The target was heat shock protein HslJ from Spirosoma.

Target sequence: MNFQSIGSLFVSLSLLVMACSSSKPATDTLSLTETRWVLVDVQGQPVKSSGTDRDASIQFTDADHKVTGSTGCNRMFGTYELPDAGKIKFVGIGSTKMACPDMSTESAFVKALEQTNAYSISGNELQLKNDQTLVARLQAQASN

Starting nanobody, numbered sequentially along the chain: EVQLVESGGGLVQAGGSLRLSCVASGITISNDFMAWYRQPPGNERDWVATIKGDLTFYADSVKGRFTVSRDNAKNTLYLQMNSLEPEDTATYYCWDSGYEIWGQGTLVTVSS

Predicted complex (target, then binder):
Amino acid sequence: MNFQSIGSLFVSLSLLVMACSSSKPATDTLSLTETRWVLVDVQGQPVKSSGTDRDASIQFTDADHKVTGSTGCNRMFGTYELPDAGKIKFVGIGSTKMACPDMSTESAFVKALEQTNAYSISGNELQLKNDQTLVARLQAQASN
Amino acid sequence: EVQLVESGGGLVQAGGSLRLSCVASGITISNDFMAWYRQPPGNERDWVATIKGDLTFYADSVKGRFTVSRDNAKNTLYLQMNSLEPEDTATYYCWDSGYEIWGQGTLVTVSS
Repeated sequence: MNFQSIGSLFVSLSLLVMACSSSKPATDTLSLTETRWVLVDVQGQPVKSSGTDRDASIQFTDADHKVTGSTGCNRMFGTYELPDAGKIKFVGIGSTKMACPDMSTESAFVKALEQTNAYSISGNELQLKNDQTLVARLQAQASN
Repeated sequence: EVQLVESGGGLVQAGGSLRLSCVASGITISNDFMAWYRQPPGNERDWVATIKGDLTFYADSVKGRFTVSRDNAKNTLYLQMNSLEPEDTATYYCWDSGYEIWGQGTLVTVSS
């Protein structure tokens, strides 16, 4: 009488799927914090860059959750919260409120920050979103 | 009448310290953004520091050297400036975001 042994191939290792959570792109992705993010698009309108420190921009500080920036003319200040992965909330955003030759970028930028509840970073670009709707795009400053 | 009056400027050697004061009258300085700006000779006005409540914010060029504070009982905003450099030479202005007013400025000259 023949012995029937079925040689099972060890085909499926679904346990390797759990290792995908360890593949974070830490070295190729810029951090949200300690990066100066220069505004390039807000509320569907392109923002002209002068290439100077006066460009509309924001920077996040990890230690105290402060945000600082420029509207192109005024300084912006406030705090931020990170409720979940990919989520962000700006709190108490204000500006110095000086009269400026062009207030349209300032108004749009402040409004975009107030509407923001999500973000993503891809390469050197930060996207701010209200749910799935893009409200601002920012690029990392090239100089360190 | 609503006014901001800066004082405490003067001539100081590099590495020295000064404390600027901004006394408010006709307004209360609590709960609004208040800021220090400076205008170097022949240049545009640059932001230096901002305070609202207990939150403080600083330009990169002054972090660790300057401290903004306030005394609500005296209705006064302060800027403590330490480790002064010749590049800190400017007229320093106090700004109130709530009333959207400037002070008249106080001159700081840092000699090498």

All structures were computer models, and the binding outcomes drawn from them were predictions rather than measurements.

## Mutant 1: position 100

The first substitution was Glu100 to Arg in the binder's CDR3, where the glutamate had rested against target Lys97. It was expected to help greatly, and the mutant became the current lead. Arginine lay against the same lysine, so the contacts did not explain the gain, and charge alone would have favored glutamate.

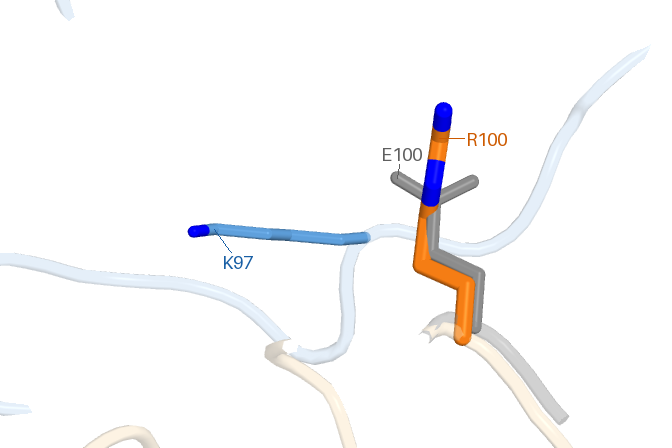
Glu100 to Arg beside target Lys97, with the old side chain in gray, the new one in orange and the target in blue. Dashes in these pictures mark polar contacts in a single prediction; the text counts only contacts that most of the models share.

## Mutant 2: positions 56 and 100

Thr56 to Asp in CDR2 was paired with Arg100 to Gly. Thr56 had made a backbone hydrogen bond to target Lys66, and Arg100 had touched target Lys97. The pair was expected to hurt badly and was dropped. The binder could not be placed reliably on the target. Glycine may have loosened CDR3, but the substitutions were not tested separately.

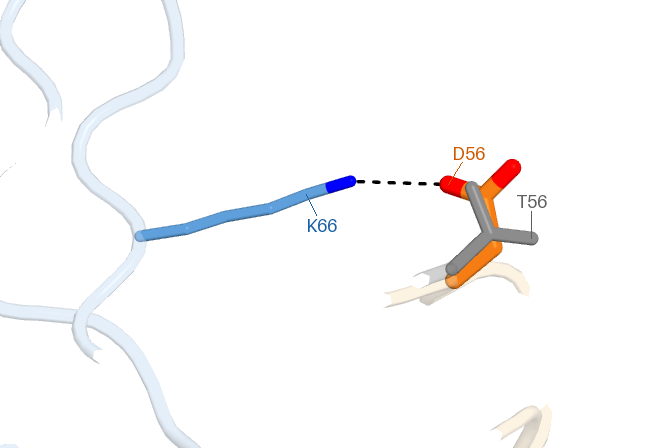
Thr56 to Asp, shown with target Lys66.

## Mutant 3: position 52

Lys52 to Tyr altered a CDR2 residue that had no consistent contact with the target. This was expected to hurt a great deal, so the current lead stood. Modeling gave no dependable complex, and the lysine's contacts offered no explanation.

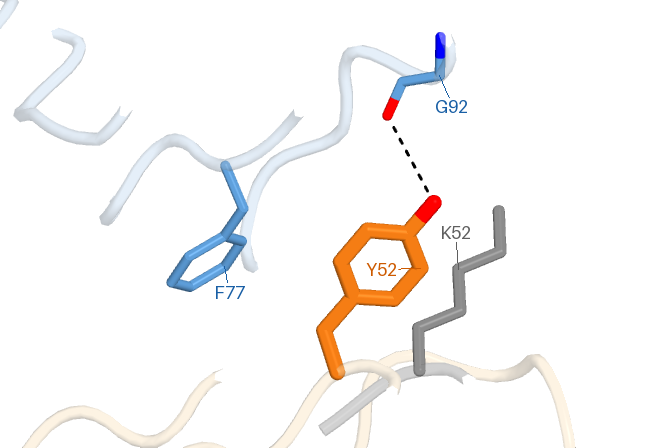
Lys52 to Tyr near target Phe77 and Gly92.

## Mutant 4: position 50

In CDR2, Thr50 to Val changed a side chain that leaned on target Phe77. It was expected to make little difference, and threonine stayed. Valine met the same ring. It has threonine's branched shape with a methyl in place of the hydroxyl, which suggested that the hydroxyl contributed little here.

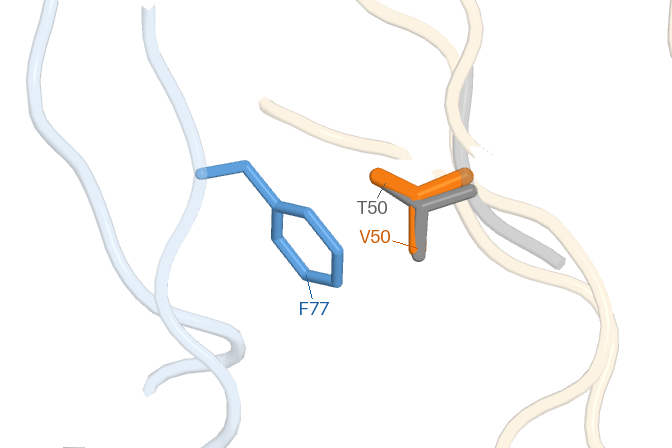
Thr50 to Val next to target Phe77.

## Mutant 5: positions 55 and 97

This mutant combined Leu55 to Ile in CDR2 with Ser97 to Arg in CDR3. Leu55 had touched target Thr79, while binder Ser97 sat against target Thr96 and hydrogen-bonded to its backbone. Expected to hurt severely, the combination was set aside. No trustworthy binding arrangement emerged. Arginine may have been too bulky so near the target backbone, though the altered branching at position 55 could also have mattered.

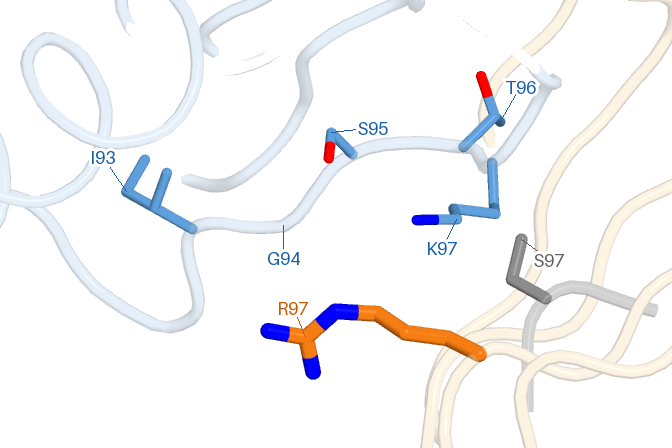
Ser97 to Arg along the target loop from Ile93 to Lys97.

## Mutant 6: positions 33 and 57

Phe33 to Leu in CDR1 came with Phe57 to Leu in CDR2. Phe33 had contacted target Phe77 and Gly94, and Phe57 had covered target Lys66, Thr68, Phe77 and Gly78. Together they were expected to hurt greatly, leaving the current lead unchanged. The binder's position became uncertain. Losing flat rings against the target's strands was a plausible cause, but neither substitution could be singled out.

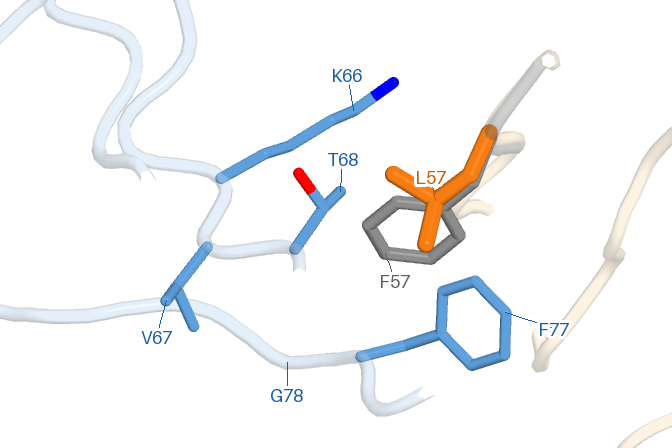
Phe57 to Leu, overlaid on the earlier design's pose, among target Lys66, Thr68, Phe77 and Gly78.

## Mutant 7: positions 32 and 55

The substitutions were Asp32 to His in CDR1 and Leu55 to Phe in CDR2. Asp32 had formed a salt bridge with target Lys97, and Leu55 had lain against target Thr79. These changes were expected to hurt sharply, and neither was kept. The model settled on no reliable complex. Loss of the charge pair, crowding by the new phenylalanine, or both might have been responsible.

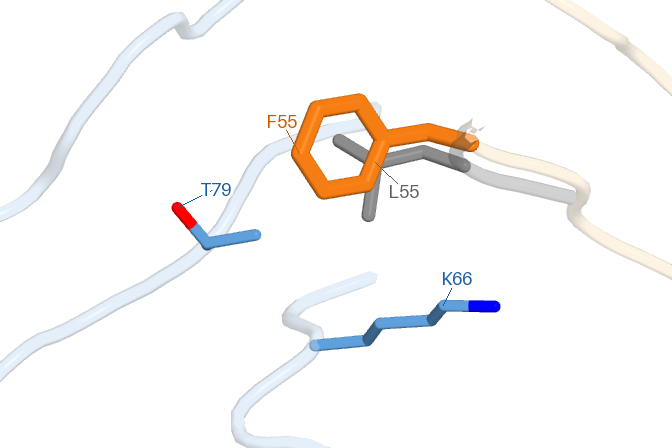
Leu55 to Phe with target Lys66 and Thr79.

## Mutant 8: positions 33 and 56

Phe33 to Ile was joined by Thr56 to Asp. The binder's phenylalanine had touched target Phe77 and Gly94, and its threonine had a backbone hydrogen bond to target Lys66. The pair was expected to help, and both joined Arg100 in the current lead.

Ile33 kept the contact with Gly94 but not Phe77. Asp56 retained the backbone bond and added a salt bridge to Lys66. Elsewhere, binder Lys52 gained a hydrogen bond to the backbone of target Gly92, while binder Asp32 lost its bridge to target Lys97 and binder Leu55 lost contact with target Thr79. The new charge pair was a likely contributor, although its effect was not isolated. Tolerance of Asp56 here also cast suspicion on Gly100 in mutant 2.

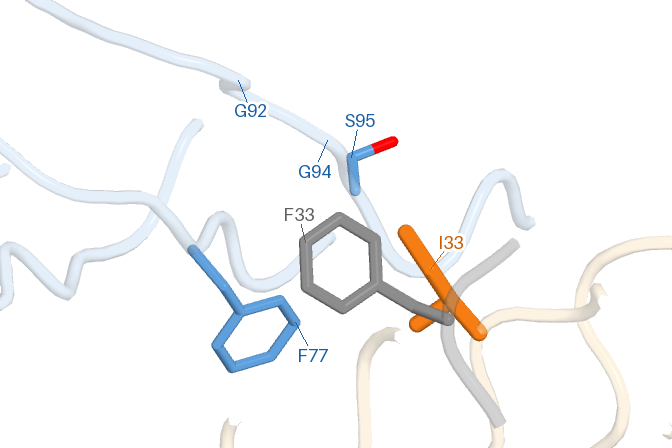
Phe33 to Ile amid target Phe77, Gly92, Gly94 and Ser95.

## Mutant 9: position 97

Ser97 to Asn enlarged a CDR3 residue nestled against target Thr96 and Lys97. The substitution was expected to hurt, and serine was retained.

Asparagine kept those contacts and hydrogen-bonded to the backbone of target Ser95 and Lys97. However, binder Ile33 left target Gly94, and binder Trp95 and Arg100 lost their hydrogen bonds to the backbone of target Thr96 and Lys97, respectively. Making room for the larger side chain apparently cost more than its new bonds returned.

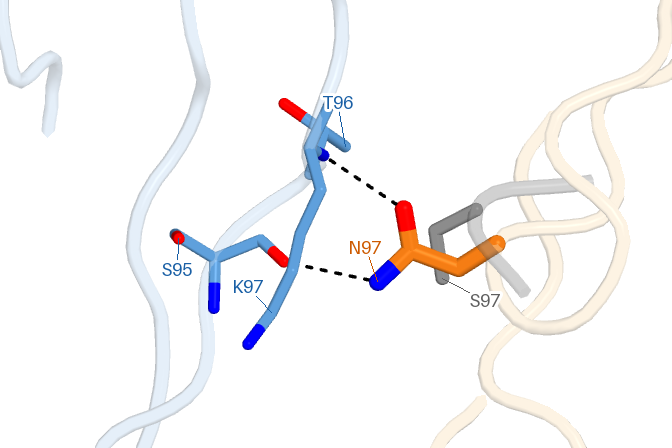
Ser97 to Asn beside target Ser95, Thr96 and Lys97.

## Mutant 10: positions 52 and 97

Lys52 to Tyr and Ser97 to Asn were next made together. Lys52 had hydrogen-bonded to the backbone of target Gly92, and binder Ser97 had touched target Thr96 and Lys97. The current lead was kept, since the combination was expected to hurt.

Tyr52 preserved the bond and lay against target Gly92 and Gly94. Asn97 again bonded to the backbone of target Ser95 and Lys97, and binder Arg45 gained a backbone hydrogen bond to target Arg54. These added contacts did not explain the decline, but the penalty seen with Asn97 alone may have persisted.

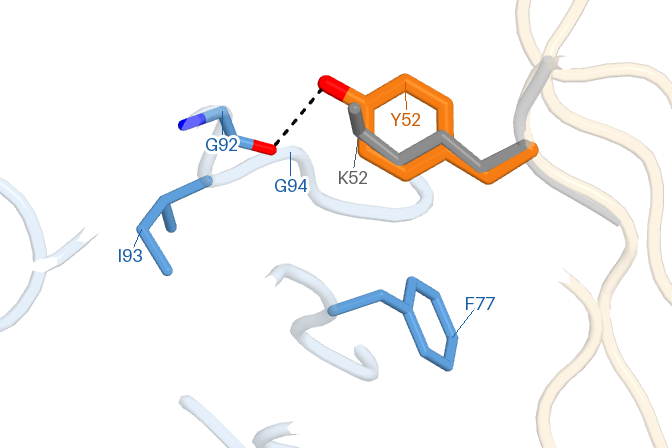
Lys52 to Tyr with target Phe77, Gly92, Ile93 and Gly94.

## Mutant 11: position 33

Ile33 to Leu reshaped a CDR1 residue whose contact was with target Gly94. It was expected to help and was carried into the current lead. Leucine reached target Ser95 and Thr96 as well as Gly94. Branching one carbon farther from the backbone probably let it follow this loop more closely. The result also pointed toward Leu57 as the problem in mutant 6, though the backgrounds differed.

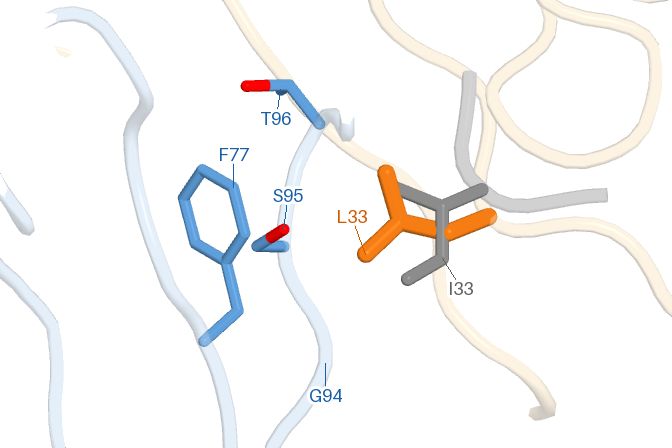
Ile33 to Leu near target Phe77, Gly94, Ser95 and Thr96.

## Mutant 12: positions 33 and 52

Leu33 to Asp was combined with Lys52 to Gln. The binder's leucine had lined target Gly94 through Thr96, and its lysine had bonded to the backbone of target Gly92. This pairing was expected to hurt heavily and went no further. No convincing complex was obtained. Burying a carboxylate in place of leucine may have been costly, with any contribution from Gln52 unresolved.

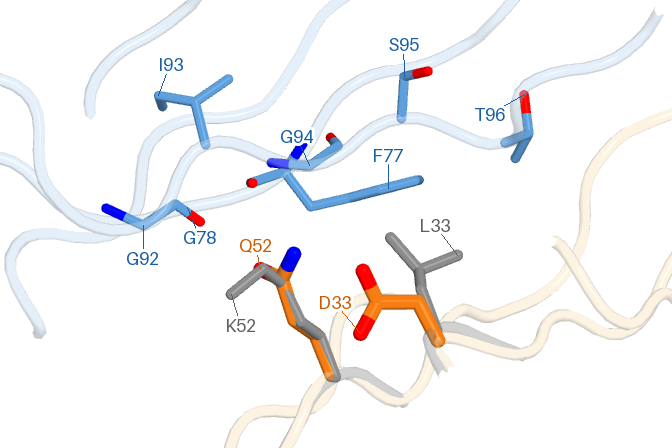
Leu33 to Asp and Lys52 to Gln, overlaid on the earlier design's pose, with target Phe77, Gly78 and Gly92 through Thr96.

## Mutant 13: position 57

Phe57 to Lys replaced the CDR2 ring lying across target Lys66, Thr68, Phe77 and Gly78. It was expected to hurt greatly, so phenylalanine remained. The model could no longer position the binder with confidence. Lysine probably gave up the broad nonpolar contact while bringing a like charge near Lys66.

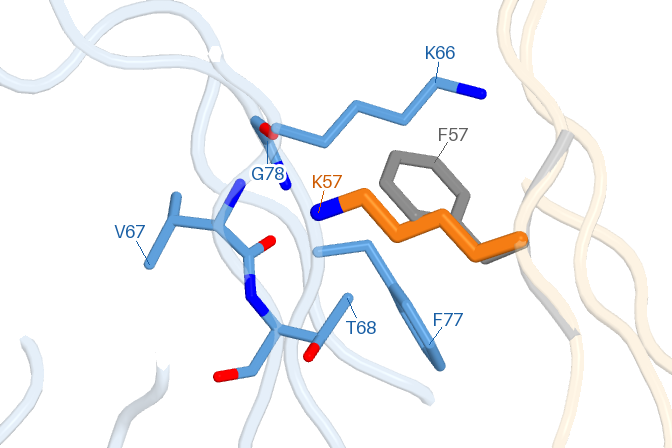
Phe57 to Lys, overlaid on the earlier design's pose, beside target Lys66, Thr68, Phe77 and Gly78.

## Mutant 14: position 100

Arg100 to Leu changed a CDR3 residue that by then only grazed target Lys97. Leucine was expected to hurt and was not adopted. It did sit against Lys97, while binder Asp46 gained a salt bridge with target Arg54 and binder Lys52 met target Phe77. The contacts again left the preference for arginine unexplained.

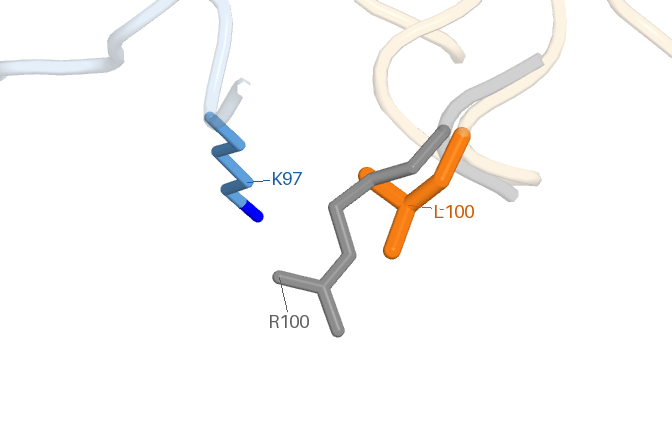
Arg100 to Leu alongside target Lys97.

## Mutant 15: positions 50 and 97

Thr50 to Leu accompanied Ser97 to Tyr. Binder Thr50 had touched target Phe77, and binder Ser97 had touched target Thr96 and Lys97. The two were expected to hurt severely, and the current lead stood. Their modeled complex was unreliable. Both added bulk at close contacts, so crowding at either site was plausible.

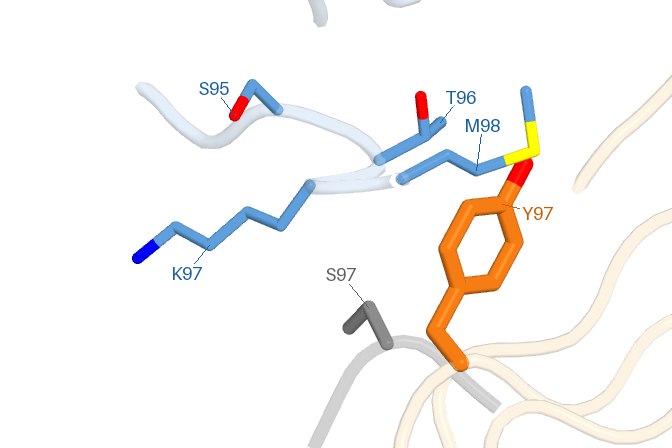
Ser97 to Tyr by the target loop from Ser95 to Met98.

## What the predictions favored

The best design was mutant 11, carrying Phe33 to Leu, Thr56 to Asp and Glu100 to Arg. Together these were expected to help greatly relative to the start, and the interface was modeled with confidence.

Final sequence: EVQLVESGGGLVQAGGSLRLSCVASGITISNDLMAWYRQPPGNERDWVATIKGDLDFYADSVKGRFTVSRDNAKNTLYLQMNSLEPEDTATYYCWDSGYRIWGQGTLVTVSS

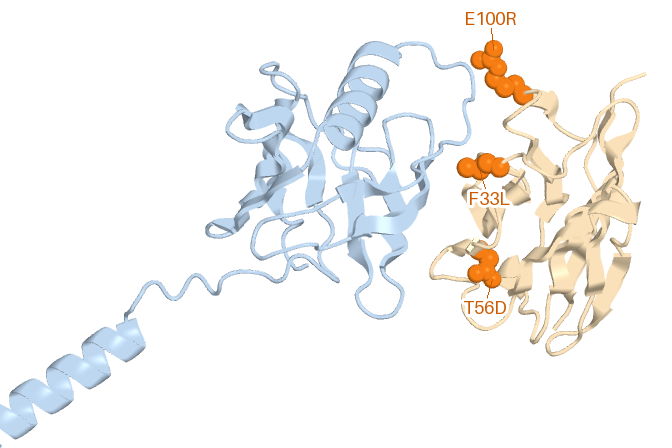
The whole final complex, with the target in pale blue, the binder in pale orange and side chains that differ from the start as orange spheres.

Against the target's strands, the predictions favored nonpolar cover around Phe77, supplied by binder Phe57, Trp47 and a small branched residue at position 50, either threonine or valine. Nearby, binder Leu55 met target Thr79, and the acidic Asp56 paired with target Lys66.

Along the target's loop, they favored leucine over isoleucine at binder position 33 and a small serine at 97, with Lys52 bonding to the backbone of target Gly92. Arginine was preferred at binder position 100 despite little direct contact. Binder Tyr37, Trp95 and Trp102 gathered around target Met98, and binder Glu44 paired with target Arg54, though none of these was varied.

The predictions argued against lysine at binder position 57, tyrosine at 52, asparagine at 97, and glutamate or leucine at 100. From paired substitutions only, they also cautioned against aspartate at 33, leucine at 50 or 57, and bulky side chains at 97.